# Fitting a nanobody to a DUF7674 protein

A tryptophan sits among the helices of our target, the DUF7674 domain-containing protein from Nocardioides, forming an aromatic patch with a nearby tyrosine and phenylalanine. Every structure here, and every gain, loss or neutral effect, is computed rather than measured.

Target sequence: MSDEYQAFIDAVLEAAPEVGDALRAQGEDTAPDLEIPVLWLGLVGRAVATCLPRMSPDVASRVFGTVEHHLAHGSESMSTAVATGFLESVAGAVSADRLAPDLLAGVLGPESRAYIDAWDQFTLGRSSLEGS

Starting nanobody: QVQLQESGGGLVQAGDSLRLSCTTSGSEYEFGFYGWFRQAPGEEREFGASIGWLDYTQYADSVKGRFTISRDNAKNTVYLQMNSLKAEDTAVYYCAALGWSGIRPLGPVKYWGQGTQVTVSS

The two are predicted to dock like this:
């Protein structure tokens, strides 16, 4: 795993330590091969989605600000893993009725929103976050 | 270059089952979201099913309960198991994936396969 991926995960866990607890609770077996960065970011995204309903606005802003920063300014591999791993997991939580659309819409940066909307348009023909 | 290749289409009878496969090649990274879409003659392409990294799945109402999407990440392959096929399922079936370009302009990138024909005779 590159230092860039670890720096992202560390920044999220520093901003929101409860994500670490959620990650452990969700991962009955995350160990077999965490050398796949997109899978790691997907697991972190799922953990963030679990915590988000109880996360303070300031903490949520720092977490999703970190996400937006790496999506917009990371290396090609990093920004792709944020999109296809992290953001797909939080979008999946909305699709599974595990996270309120309003709550996610309220914390996303513009590039993060564009990715989720593109998937929704591609599948649903509309934004799952629209009308929040 | 990224390529999605569908296989497994063909001619079957109503009530039969068929399994489509979609294999990804040429990508520097693994995709999280895959989907199956279909297009009947004279109609717009429509969503059938999608799958994310952690088994988040969605299905169109017209196929729910009959079709199952699944993935094998070790093989970079996504499957569509189609059961209880009906004449109205006749279409070209397309595999799709969603990626992201980190190079300017930034943004989501859609990838499509070439399609595989499924024909269900009454």
């Amino acid at each position: 795993m590159s230092d860039e991926y670890q720096a992202f995960i560390d920044a999220v866990l520093e901003a929101a330590p409860e994500v670490g607890d959620a990650l452990r609770a969700q991962g009955e077996d995350t160990a077999p091969d965490l050398e796949i960065p997109v899978l790691w970011l997907g697991l972190v995204g799922r953990a963030v989605a679990t915590c988000l309903p109880r996360m303070s606005p300031d903490v949520a802003s720092r977490v999703f600000g970190t996400v937006e920063h790496h999506l917009a300014h990371g290396s090609e591999s990093m920004s792709t893993a944020v999109a296809t791993g992290f953001l797909e997991s939080v979008a999946g939580a909305v699709s599974a009725d595990r996270l309120a659309p309003d709550l996610l819409a309220g914390v996303l940066g513009p590039e993060s929103r564009a990715y989720i909307d593109a998937w929704d348009q591609f599948t649903l023909g509309r934004s799952s976050l629209e009308g929040s | 270059q990224v390529q999605l290749q569908e296989s497994g289409g063909g001619l079957v009878q109503a009530g039969d089952s068929l399994r489509l496969s979609c294999t990804t090649s040429g990508s520097e990274y693994e995709f999280g979201f895959y989907g199956w879409f279909r297009q009947a003659p004279g109609e717009e392409r429509e969503f059938g099913a999608s799958i994310g990294w952690l088994d988040y799945t969605q299905y169109a109402d017209s196929v729910k309960g009959r079709f199952t999407i699944s993935r094998d990440n070790a093989k970079n392959t996504v499957y569509l198991q189609m059961n209880s096929l009906k004449a109205e399922d006749t279409a070209v079936y397309y595999c799709a994936a969603l990626g992201w370009s980190g190079i300017r302009p930034l943004g989501p990138v859609k990838y499509w396969g070439q399609g595989t024909q499924v024909t269900v005779s009454s």

That tryptophan is W119, and its neighbours are Y115 and F122. Initially, binder F33 in the CDR1 loop and L98 in CDR3 lie against W119, while framework residues cover target F122 and T123. Each candidate is made from, and compared with, the working design, meaning the best so far.

## E30I, F33Y and I103R

With E30I, F33Y and I103R, predicted binding is essentially unchanged. Binder Y33 keeps target W119 and rests against E88, but loses the backbone hydrogen bond to it. Binder positions 30 and 103 only graze the target before and after, which may explain why changing their charge matters little. The starting design stays.

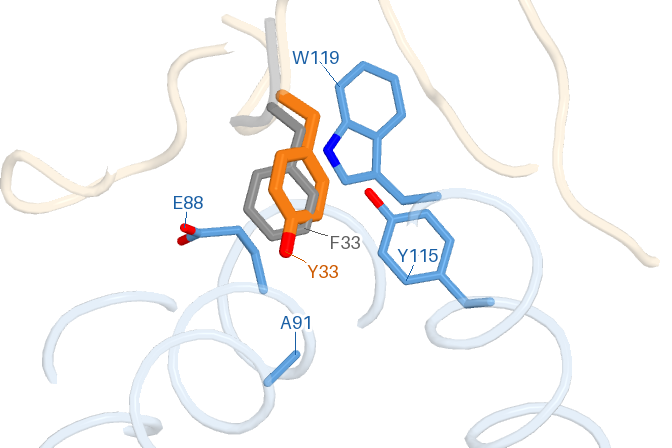
F33Y near target E88, Y115 and W119, with the old side chain gray, the new one orange and target residues blue. In every panel, a dashed line is a polar contact in that particular model; the text counts only contacts that most of the models share.

## Y29S, F33I and W53F

The calculation is indifferent to Y29S, F33I and W53F. The small serine gives up target T80, while I33 adds packing against E88 and F122 but loses its backbone hydrogen bond. In CDR2, F53 meets target V38 and L39, without the ring NH that let tryptophan bond to the T84 backbone. Gains and losses may cancel, and nothing is kept.

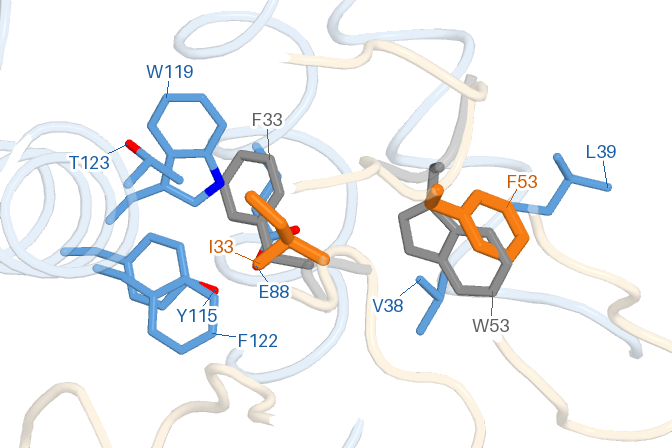
F33I and W53F with target V38, L39, E88, W119 and F122.

## F33W, L54E and Y56W

Combining F33W, L54E and Y56W reduces predicted binding. This candidate cannot be placed reliably, so we have only the old contacts. Binder L54 lay against target G42, L43 and R46, and Y56 hydrogen-bonded to R98. A charge beside target L43, or the bulkier rings, could be responsible.

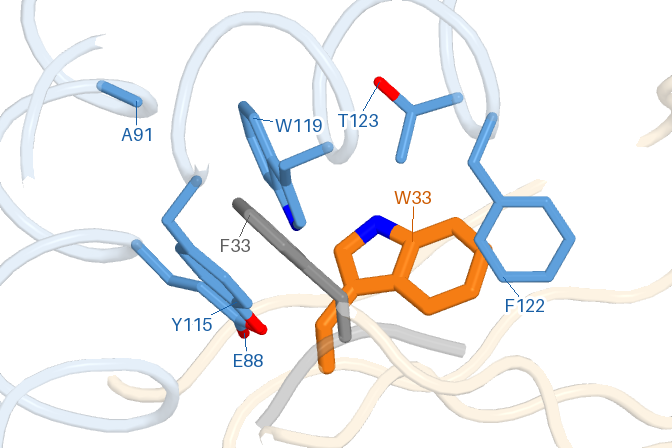
F33W with target E88, Y115, W119 and F122.

## E30Y, Y56Q and W100M

E30Y, Y56Q and W100M make a poorer predicted binder, with no dependable placement. Binder position 30 was peripheral, but W100 in CDR3 nestled among target L71, S79, A83, E111 and Y115. Flexible methionine may replace that broad ring poorly, although binder position 56 loses its ring too.

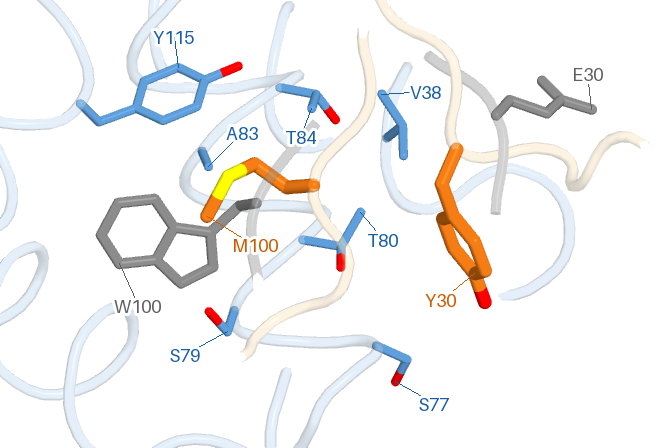
W100M and E30Y with target V38, S79, A83 and Y115.

## G35V, Y56W and G102N

Together, G35V, Y56W and G102N are expected to hurt. Binder G35 had no lasting target contact, while the G102 backbone hydrogen-bonded to target E76. Each mutation adds bulk, so crowding is possible, but the new arrangement is too uncertain to tell.

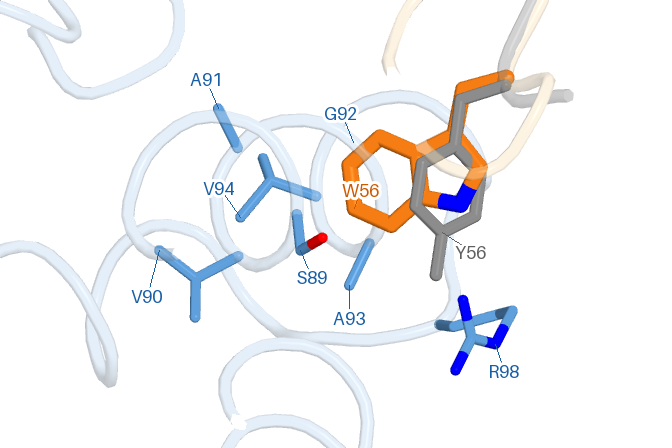
Y56W, overlaid on the earlier design's pose, near target S89, G92 and R98.

## Y29S, F33I and W100I

The modelled interface deteriorates with Y29S, F33I and W100I, and no trustworthy pose emerges. The first two mutations appeared in a neutral candidate, so suspicion falls on removing the large ring between target A83 and Y115. That candidate also carried W53F, however, so the comparison is imperfect.

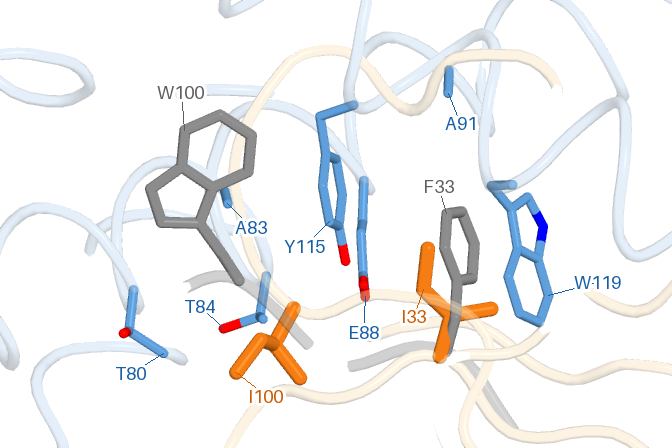
W100I and F33I, overlaid on the earlier design's pose, with target A83, E88, Y115 and W119.

## G32N, Y56L and G102Y

The calculation disfavors G32N, Y56L and G102Y. Binder G32 only brushed target T84 and E88. Leucine cannot reproduce the Y56 side chain's hydrogen bonding, and replacing glycines may restrict the loops. Without a credible complex, these explanations cannot be separated.

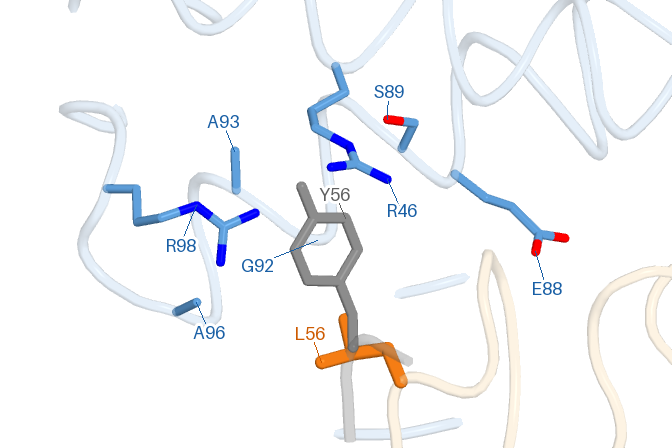
Y56L with target E88, S89, G92 and R98.

## L98A, I103T and L106H

Predicted binding falls with L98A, I103T and L106H, all in CDR3. Binder L98 covered target Y115, A118 and W119, and L106 touched A72 and E111. The new geometry is unresolved, but lost hydrophobic surface is a plausible cause. The starting sequence remains the working design.

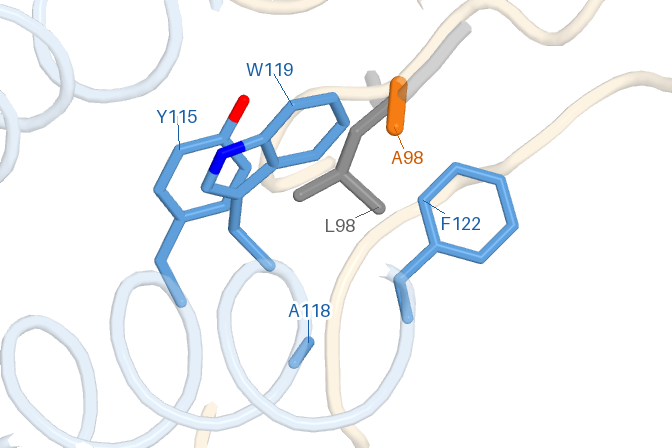
L98A, overlaid on the earlier design's pose, with target Y115, A118, W119 and F122.

## F33I

On its own, F33I improves predicted binding. Binder I33 retains both the contact with target W119 and the backbone hydrogen bond to E88, and adds packing against E88 and F122, although binder W112 loses F122. The branched side chain seems to fit this patch better than a flat ring, a benefit its earlier companions apparently masked. This becomes the working design.

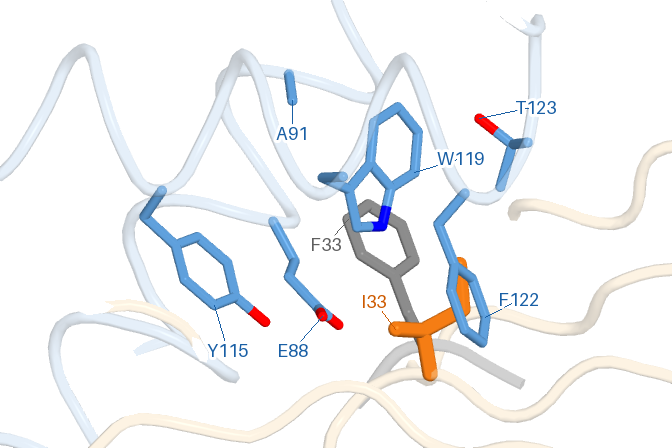
F33I with target E88, W119 and F122.

## P108V

P108V yields a poorer predicted binder and is dropped. This CDR3 proline sat against target A114, Y115 and A118. Valine is also nonpolar, so hydrophobicity alone seems insufficient here. With the placement in doubt, the contacts explain no more.

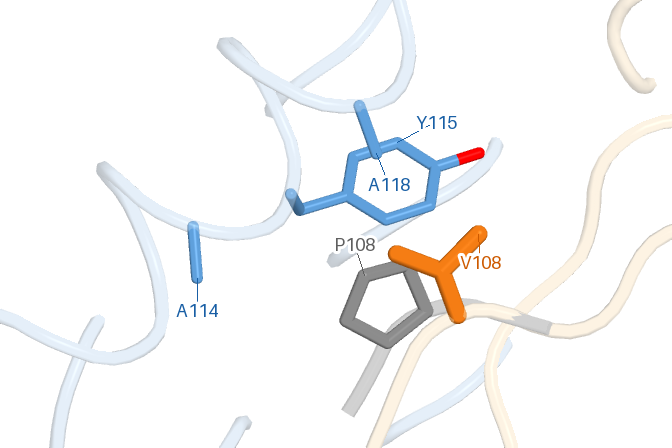
P108V beside target A114, Y115 and A118.

## F31I, Q58R and G102H

The modelled interface improves with F31I, Q58R and G102H. In the working design, all three positions only skimmed the target. Now R58 in CDR2 hydrogen-bonds to target S95 and T123 and lies along W119, T123 and L124, a mixed surface suited to arginine's long stem and polar tip. Binder H102 reaches target S75 and E76, while I31 remains marginal. No mutation is isolated, and all three are carried forward.

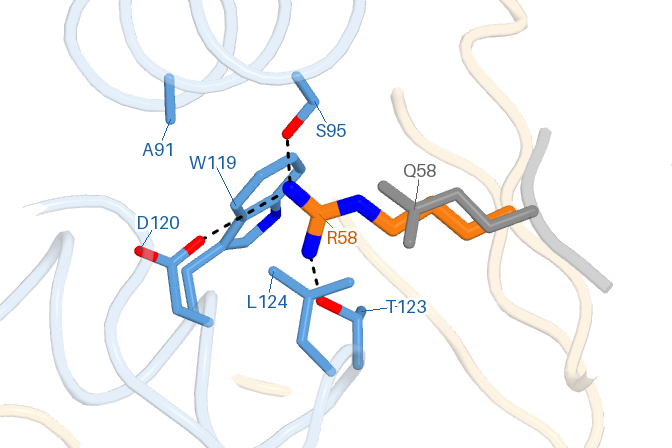
Q58R with target S95, W119, T123 and L124.

## Y56L, W100I and H102F

Predicted binding is reduced by Y56L, W100I and H102F. The binder shifts, and I100 keeps target A83 and Y115 and gains T80, but loses S79, E111 and L71, including the hydrogen bond to the L71 backbone. Binder L56 loses the bond to target S95, and F102 lies against E76 and S79. Again, a smaller residue may underfill the space W100 occupied. The working design stands.

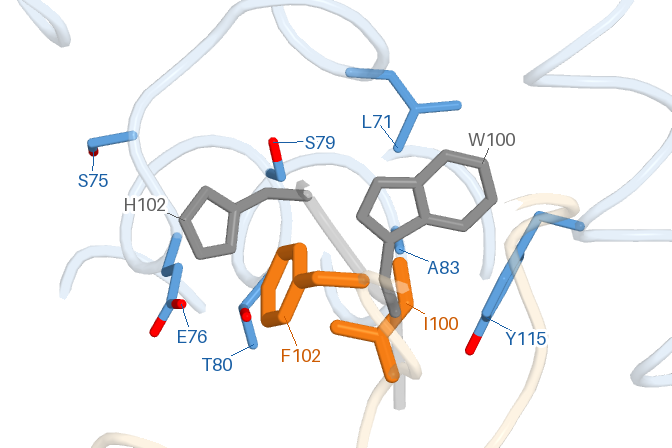
W100I and H102F with target L71, E76, S79, A83 and Y115.

## W53Y, Y56L and P108F

W53Y, Y56L and P108F give a better predicted binder. Where proline met target Y115 and A118, F108 also reaches W119 and F122, suggesting that a ring spans this patch as valine could not. Binder Y53 keeps target I36, V38 and L39, while L56 trades G92, S95 and W119 for E88. The pose shifts, and framework D61 gains a salt bridge to target R126.

All three mutations enter the working design. Since Y56L also appeared in disfavored candidates, it may simply be tolerated here.

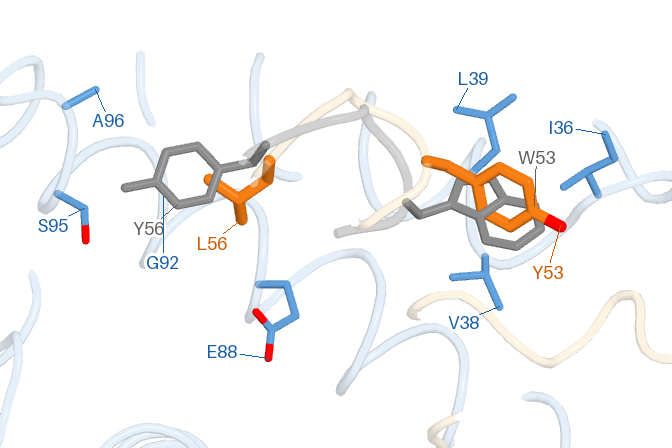
W53Y and Y56L with target I36, V38, L39, E88 and S95.

## E28T

E28T is expected to hurt badly and is not kept. Neither side chain at this CDR1 position holds a target contact, yet the binder moves: I33 loses target T84 and E88, and Y53 loses I36, while other contacts form. An indirect effect of charge or loop shape is conceivable, but local contacts do not explain the drop.

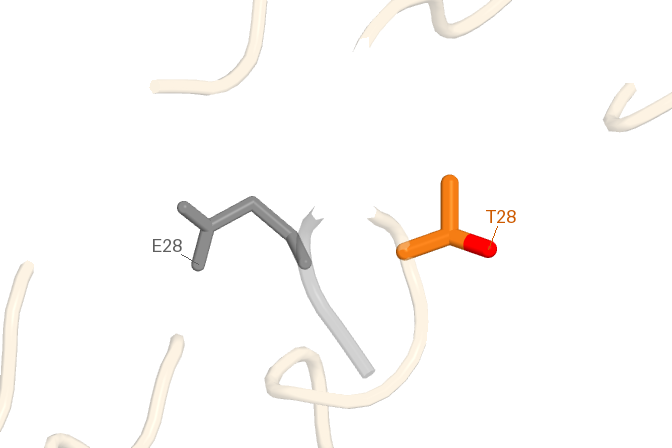
E28T, with the old binder overlaid on the new pose and no target residue near enough to draw.

## L56Y, R58K and H102Y

L56Y, R58K and H102Y are strongly disfavored by the calculation, which finds no convincing arrangement. In the working design, R58 forms a salt bridge with target D120 and a hydrogen bond with T123, while H102 bonds to S79 and the G74 backbone. Lysine and tyrosine may miss that geometry, and restoring Y56 may not suit the shifted pose. None is kept.

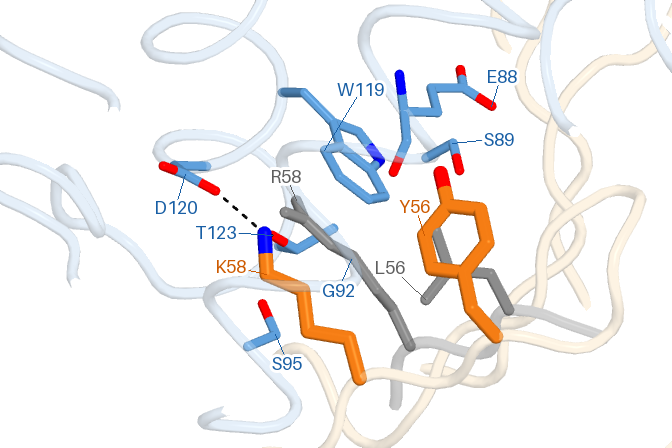
R58K and L56Y with target E88, S95, D120 and T123.

## The resulting design

The best design carries F31I, F33I, W53Y, Y56L, Q58R, G102H and P108F. It is a far better predicted binder than the start, with an interface modelled at moderate confidence.

Final sequence: QVQLQESGGGLVQAGDSLRLSCTTSGSEYEIGIYGWFRQAPGEEREFGASIGYLDLTRYADSVKGRFTISRDNAKNTVYLQMNSLKAEDTAVYYCAALGWSHIRPLGFVKYWGQGTQVTVSS

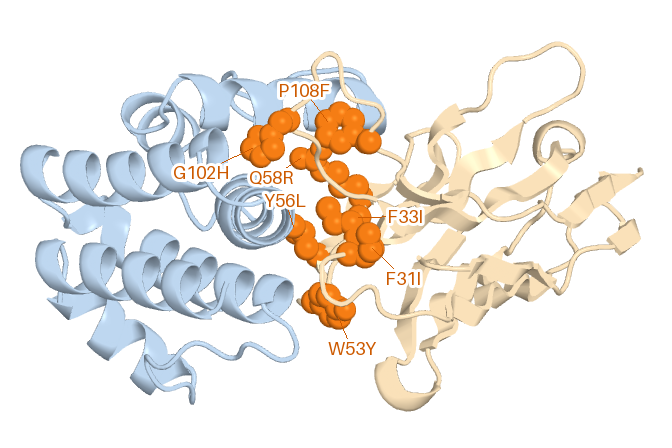
The whole final complex, with the target pale blue, the binder pale orange and side chains that differ from the start as orange spheres.

## What this target wants from a binder

The predictions favor hydrophobic cover over target Y115, W119 and F122, supplied by binder I33, L98, F108, V109 and framework F37. Binder Y53 and L54 cover another nonpolar patch around target L39, and W100 lays a broad ring against S79, A83 and Y115.

Around this packing, the favored model has well-matched polar partners: binder R58 with target D120 and T123, H102 with G74 and S79, D61 with R126, and R104 with E111. Among the retained mutations, only F33I has a predicted benefit shown in isolation.

The calculations argue against P108V and especially E28T, even though binder position 28 has no lasting target contact. Less directly, since other mutations came along, they discourage shrinking binder W100 or L98, placing tryptophan at 56, and exchanging R58 or H102 for residues that merely share their charge or aromatic character.